Reshaping a nanobody against a phage protein

The starting design is a nanobody that sets all three of its binding loops, CDR1 to CDR3, against a phage protein from Paenibacillaceae. Every structure and binding outcome here is computed, not measured.

Target: MSDFTVIFTDDTELAEHEAVNKGYRNDVFVKIQEDYYNLKVYDIVRLKQDFESEVEAYGYYSVEPNLVLVTEVSTDNVMKIIAQLYEDGYFHHLKPVDKKIFDLV

Starting design: QVQLVESGGGLAKPGGSLRLSCVATGTLSSGGNKGWYRQAPGKDRELVAEINHRGRTKYADSVKGRFTISRDDAKNAVYLQMSDLKSEDTAVYYCNIKDFSVRGGRGTITDYWGQGTRVTVSS

Predicted structure:
């Protein structure tokens, strides 16, 4: 198994509390070799609200390829799920992020 | 307790520009939609512009191409850049920020409104 590193750009307890409360986190990066991958992690309750809101406003919700749906957007749960995603080859299907955007975070 | 403070309104001439700002005080999550509404005397409040947490925007037809909404979640702020102002844009402009929570497995939306900032466009 190859190594991977999980990076939360804001890894404070306040950031985790906010993520769990709003059901969404997008500051999650996974480093694999020289590449970085961003994940947008959603709770199902949050995703349902976003779907309904965007369908009402725009007629549809476009699902991004890096969207991951979980039972809770806690740090521990996100870490467990990323390990499983890595084992399942999930990141082979994603484009890595531009390093300059990551450097600005 | 969350309060929204609008600024940047005032008097402008036709063709002029104004930038409205709205900053939230207190604890507010960055996860909800932010927007601007306006109400002219004797008329209903109407949506001017809205931006969601994914950066998608919606504009009233009457302001498309002239107004631009943006948000800065680090500052708990939403902005409205108003260009090519017309007399029809005269109104009180209200900031709206939605706060969304999934606690207890149930989504809850709380709407926060500013007190309004007056924009007057006259020759």
């Amino acid at each position: 198994m190859s190594d991977f590193t999980v990076i939360f750009t804001d890894d404070t307890e306040l950031a985790e509390h906010e993520a769990v409360n709003k059901g969404y986190r997008n500051d999650v990066f996974v480093k694999i070799q020289e590449d970085y991958y961003n994940l947008k992690v959603y709770d199902i309750v949050r995703l349902k609200q976003d779907f309904e809101s965007e369908v009402e406003a725009y007629g549809y919700y476009s699902v991004e390829p890096n969207l991951v749906l979980v039972t809770e957007v806690s740090t521990d749960n996100v870490m467990k799920i990323i390990a499983q995603l890595y084992e399942d080859g999930y990141f082979h299907h994603l484009k890595p992020v531009d390093k300059k955007i990551f450097d600005l975070v | 307790q969350v309060q929204l403070v609008e600024s940047g309104g005032g008097l402008a001439k036709p063709g002029g520009s104004l930038r409205l700002s709205c900053v939230a005080t207190g604890t507010l999550s960055s996860g909800g939609n932010k927007g601007w509404y306006r109400q002219a005397p004797g008329k209903d409040r109407e949506l001017v512009a809205e931006i969601n947490h994914r950066g998608r925007t919606k504009y009233a037809d009457s302001v498309k191409g002239r107004f631009t909404i943006s948000r800065d979640d680090a500052k708990n702020a939403v902005y409205l850049q108003m260009s090519d102002l017309k007399s029809e844009d005269t109104a009180v402009y209200y900031c709206n920020i939605k706060d969304f929570s999934v606690r207890g497995g149930r989504g809850t939306i709380t709407d926060y409104w500013g007190q309004g900032t007056r924009v007057t466009v006259s020759s």

Numbering is sequential along each chain, with no antibody scheme. In CDR2, binder R54 and R56 form salt bridges to target E54, and R54 also reaches target E64. CDR1 hydrogen-bonds to target K22 and R46, while CDR3 lays F100 and V102 against target R46. Each mutant is made from the incumbent, the best design so far, and compared with it.

Does the R103→E mutant gain or lose affinity? Prediction: It loses a great deal, and the starting design stays. Binder R103 only grazes target N21, yet the mutant cannot be placed reliably. That light contact does not explain the loss.

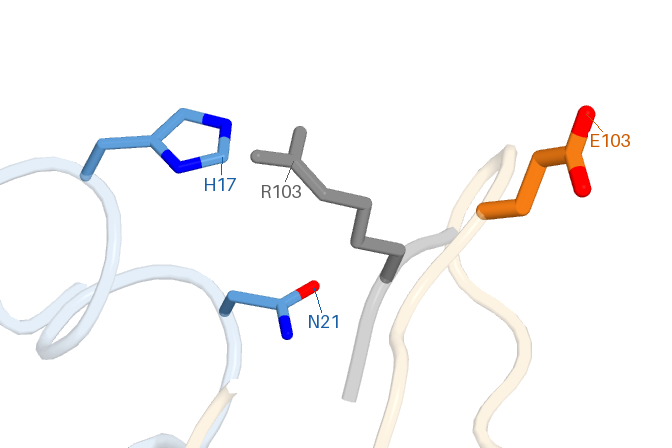
R103→E laid onto the earlier pose near target H17 and N21, with the old side chain gray, the new one orange and target residues blue. Here and below, any dashes link polar atoms that lie close in one sampled model; the text counts only contacts that most of the models share.

What does L28→D/G55→R/S101→Q/R103→E do to the strength of the complex? Prediction: It strengthens it, and this mutant becomes the incumbent. Binder L28 brushed target E18; D28 lies near that like charge but gains a backbone hydrogen bond to target K22. Binder D99 and F100 also engage that lysine, which may explain the gain. Binder Q101 loses the serine's hydrogen bond to target N21, and binder R55 and E103 make no lasting contact. No single substitution can take the credit, but R103→E, costly alone, is tolerated in this company.

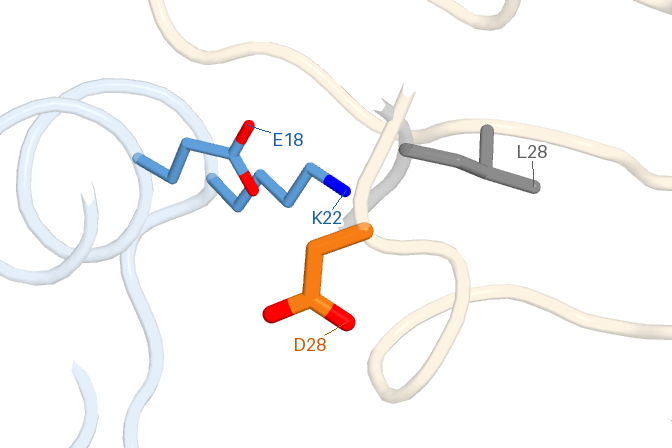
L28→D near target E18 and K22, with the old binder laid onto the new pose.

Does R56→Y/V102→I make this a weaker binder? Prediction: Yes, far weaker, with no dependable pose. Binder R56 paired with target E54, a salt bridge tyrosine cannot make. Binder V102 rested against target V45 and R46, where isoleucine may be too bulky. Either change could be responsible.

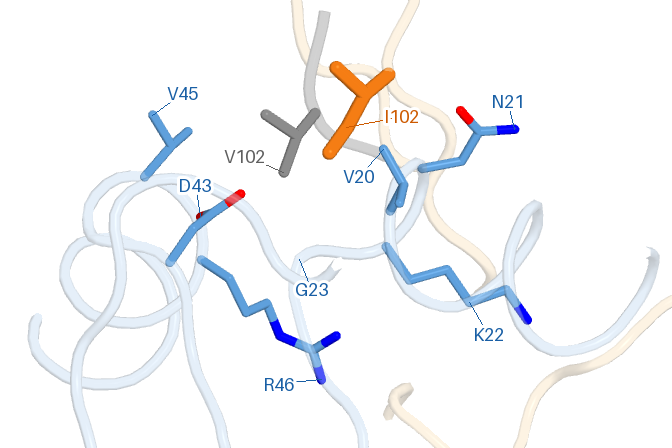
V102→I laid onto the earlier pose near target N21, V45 and R46.

How does R106→E affect complex formation? Prediction: It leaves it about the same, so the incumbent stays. Either side chain merely skims target V45, which may be why reversing the charge matters little. Elsewhere, gains and losses appear to balance: binder Q101 gains a backbone hydrogen bond to target Q49 and binder V102 meets target K22 and G23, while binder H53 and F100 lose some packing.

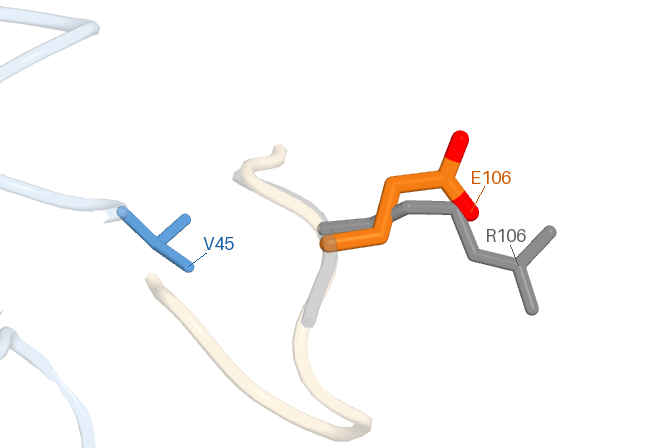
R106→E beside target V45.

Does S29→L/R106→E weaken or strengthen the binder's grip? Prediction: It strengthens it, and both substitutions carry forward. Binder S29 had no lasting contact, and L29 just reaches target K22. Since R106→E alone was neutral, the leucine appears to make the difference. The other contacts shift just as they did with R106→E alone, so they do not show why.

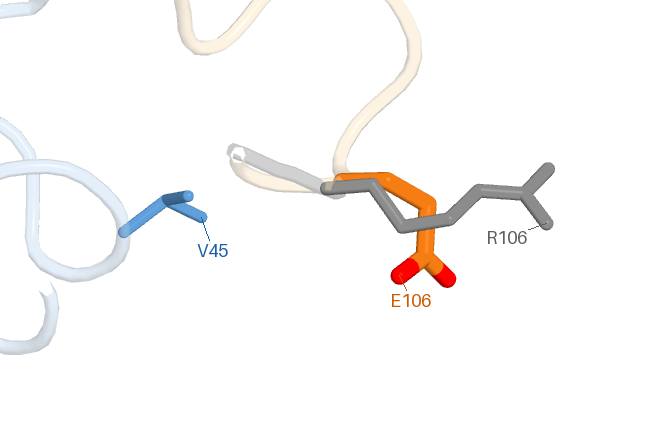
R106→E in the double mutant, beside target V45.

Does the L29→F/F100→I/Q101→N/E103→R mutant gain or lose affinity? Prediction: It loses affinity and is set aside. Binder F29 still only brushes target K22, and binder I100 keeps the packing against target R46. Binder R103 gains contact with target V20 and N21, but backbone hydrogen bonds disappear between binder position 101 and target Q49, and between binder R56 and target Y58 and Y60. These losses may outweigh the gain.

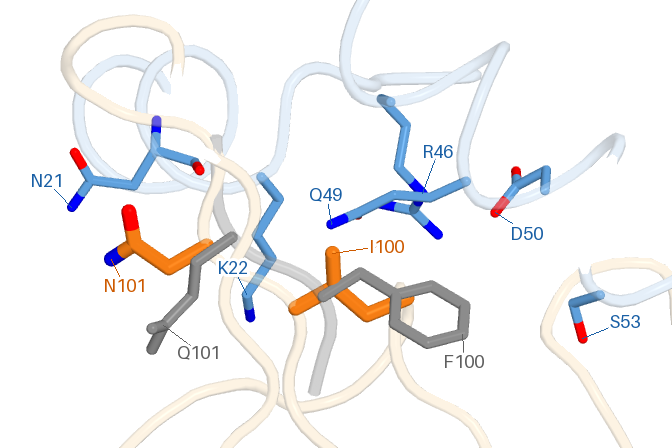
F100→I/Q101→N near target N21, R46 and Q49.

What does R54→E/K58→R do to the strength of the complex? Prediction: It weakens it greatly. The binder's new glutamate gives up the salt bridges to target E54 and E64 and turns to target K40 and Y24, while binder R58 settles against target Y58. The new contacts apparently cannot replace a positive charge between two acidic residues.

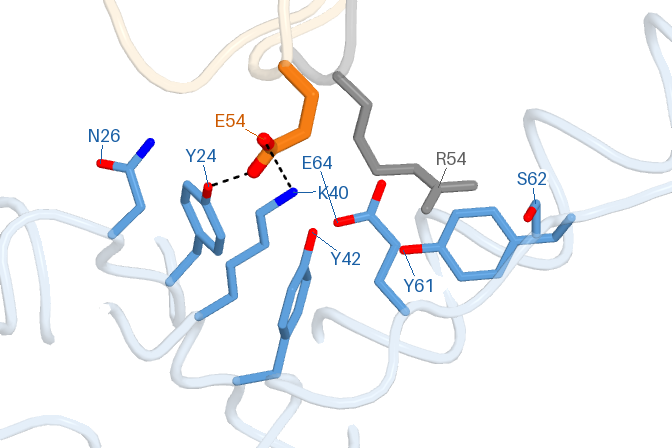
R54→E near target Y24, K40, Y61 and E64.

Does N52→D/R56→K make this a weaker binder? Prediction: Yes, much weaker, and no clear binding arrangement emerges. Binder N52 and R56 both held target E54. Aspartate probably repels that glutamate, and lysine keeps the charge but lacks arginine's flat hydrogen-bonding group, suited to target Y58 and Y60. The two effects cannot be separated here.

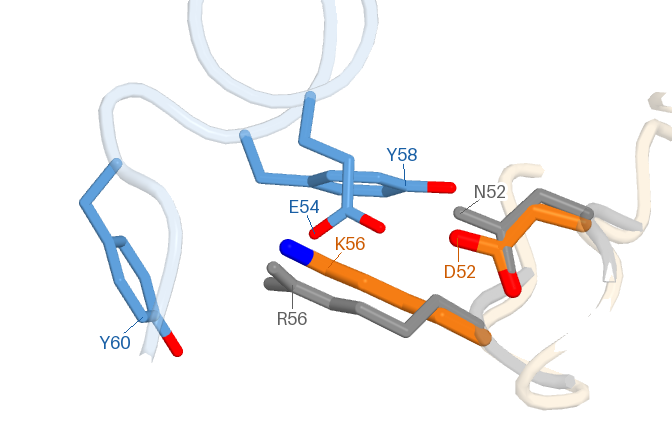
N52→D/R56→K laid onto the earlier pose near target E54, Y58 and Y60.

How does L29→M/G31→W/R54→G/F100→L affect complex formation? Prediction: Formation is strongly disfavoured, and the pose is uncertain. Binder L29 hardly met the target, but binder G31 and F100 both contacted target R46, where tryptophan may crowd the fit. Glycine at binder position 54 also removes the side chain behind two salt bridges, another plausible cause.

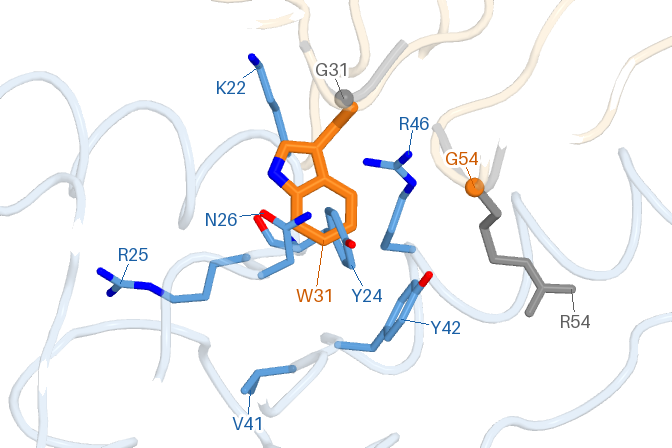
G31→W/R54→G laid onto the earlier pose near target Y24, Y42 and R46.

Does G31→Y/R54→W/R56→M/G107→A weaken or strengthen the grip? Prediction: It weakens it sharply, leaving no trustworthy pose. Both binder arginines that paired with target E54 become uncharged, probably leaving that acid without a charged partner. Side chains also appear at binder G31, which bonded to target R46, and binder G107, which skimmed target V45 and Q49.

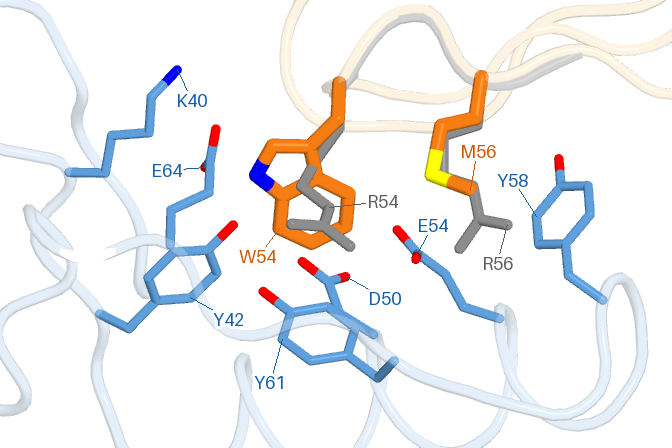
R54→W/R56→M laid onto the earlier pose near target E54, Y58 and E64.

Does the N33→P mutant gain or lose affinity? Prediction: It gains a great deal and becomes the incumbent. Proline gives up the asparagine's hydrogen bond to target S53, but neighbouring CDR1 residues find new ones: binder T27 to target K22, and the backbone of binder S30 to target R46. Binder H53 adds packing against target D50, while binder D28 and R56 each lose a hydrogen bond involving backbone. Proline restricts backbone motion, so it may hold the loop in a better-fitting shape.

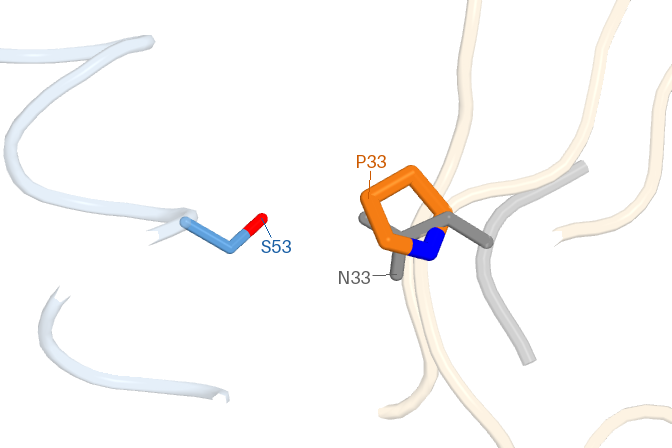
N33→P beside target S53.

What does D28→I do to the strength of the complex? Prediction: It weakens it. Isoleucine replaces the like-charge encounter with target E18 by packing, but forfeits the salt bridge to target K22. The contacts just gained by binder T27, S30 and H53 also go, though other hydrogen bonds form. Pairing with the lysine seems worth the nearby repulsion.

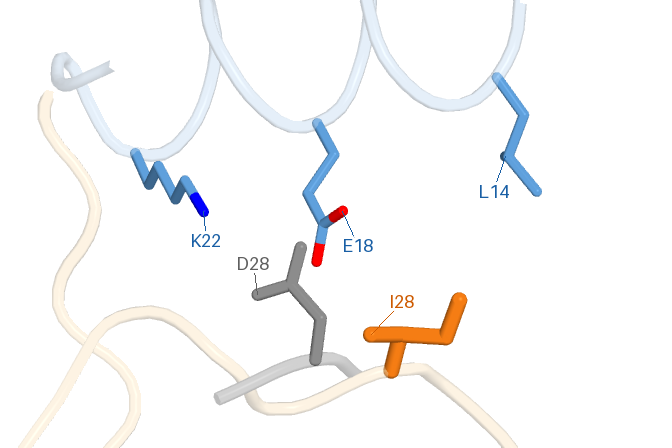
D28→I near target L14, E18 and K22.

Does D28→S/K34→M/F100→Y/Q101→D make this a weaker binder? Prediction: Yes, far weaker. Binder S28 trades the salt bridge to target K22 for contacts with target L14 and E18. Binder Y100 loses packing against target D50 and S53, and binder D101 loses the backbone bond to target Q49. Binder position 34 has no stable contact either way. Several losses may be adding up.

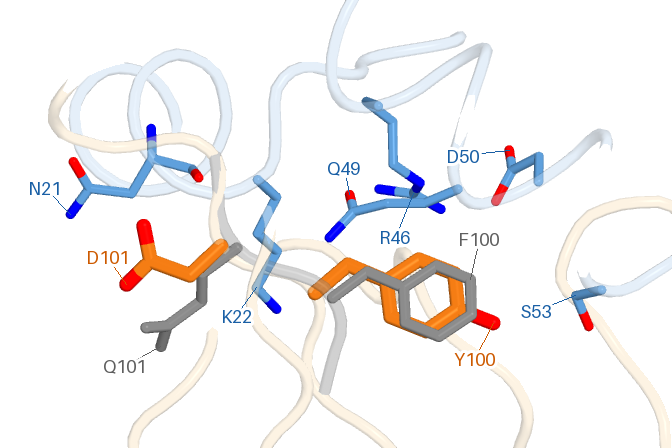
F100→Y/Q101→D near target R46, Q49, D50 and S53.

How does D28→E/R54→T/K58→S/D99→G affect complex formation? Prediction: Formation is heavily disfavoured, and the binder finds no convincing position. Binder position 28 stays acidic, but the salt bridges from binder R54 to target E54 and E64, and from binder D99 to target K22, become impossible. Binder K58, which lay against target A57, is shortened too. Losing charge pairs on two loops is a likely cause.

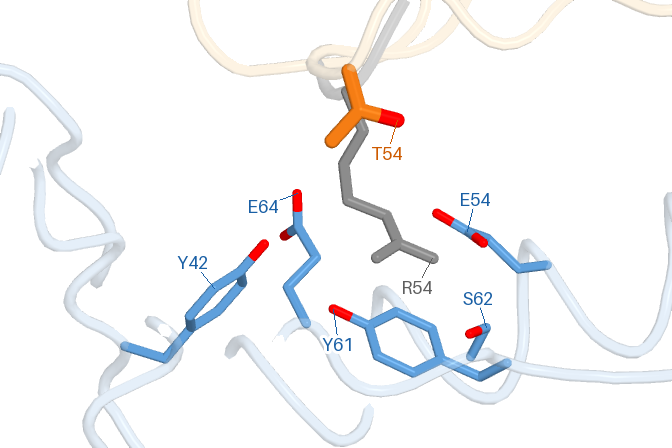
R54→T laid onto the earlier pose near target E54, Y61 and E64.

Does S30→T/R56→S/V102→P/I109→N weaken or strengthen the grip? Prediction: It weakens it severely, with no reliable placement. Serine cannot replace binder R56's salt bridge, and proline lacks a backbone NH and may disturb binder V102's backbone pairing with target N21. Binder S30 bonded to target R46 and binder I109 grazed target Q49, so those changes may also contribute.

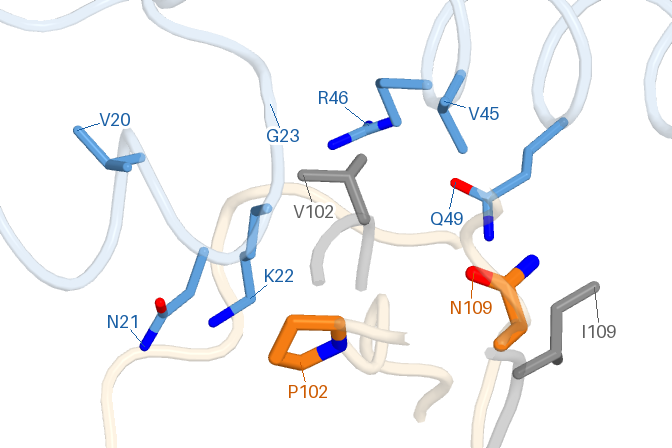
V102→P/I109→N laid onto the earlier pose near target N21, V45, R46 and Q49.

Does the R54→Q mutant gain or lose affinity? Prediction: It loses a great deal and cannot be positioned with confidence. Binder R54 bridged target E54 and E64, lay against target Y61 and bonded to the backbone of target S62. Glutamine can hydrogen-bond but is shorter and neutral, so this lone substitution suggests that arginine's charge and reach matter.

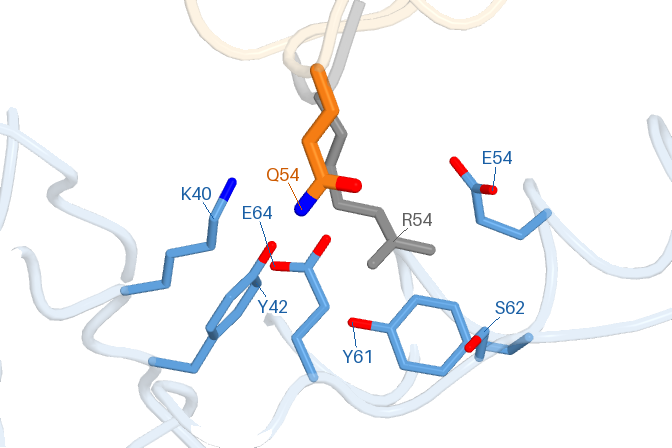
R54→Q near target E54, Y61, S62 and E64.

The best design overall is the incumbent that acquired N33→P, carrying L28→D/S29→L/N33→P/G55→R/S101→Q/R103→E/R106→E. It is predicted to bind far better than the start, with a confidently modelled interface.

Final design: QVQLVESGGGLAKPGGSLRLSCVATGTDLSGGPKGWYRQAPGKDRELVAEINHRRRTKYADSVKGRFTISRDDAKNAVYLQMSDLKSEDTAVYYCNIKDFQVEGGEGTITDYWGQGTRVTVSS

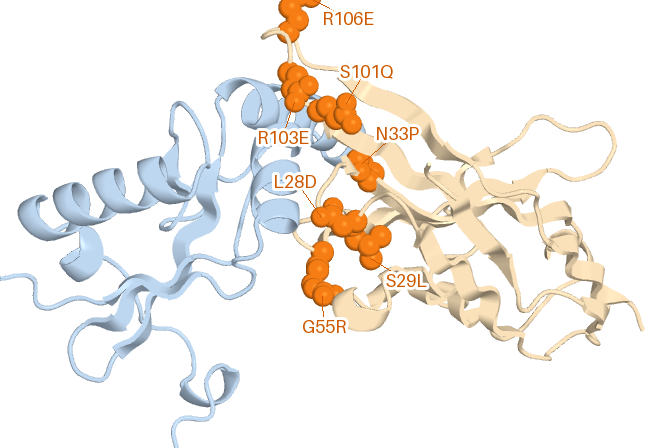
The final complex, with the target pale blue, the binder pale orange and side chains that differ from the start as orange spheres.

The predictions favour arginines at binder positions 54 and 56, facing the target's acidic, tyrosine-rich patch around E54 and E64, with neutral binder N52 alongside. The evidence is firmest for R54, the only one of these changed alone. They favour acidic side chains at binder positions 28 and 99 for target K22, and proline at 33, probably to shape CDR1. In CDR3, the best design keeps hydrophobic F100 and V102 against the target helix around R46, with backbone hydrogen bonds to target N21 and Q49.

The predictions argue against removing or reversing the CDR2 arginines' charges, and against trading the salt bridge at binder position 28 for hydrophobic packing. Bulky residues at binder position 31 and proline at 102 also look risky, though they appear only alongside other substitutions.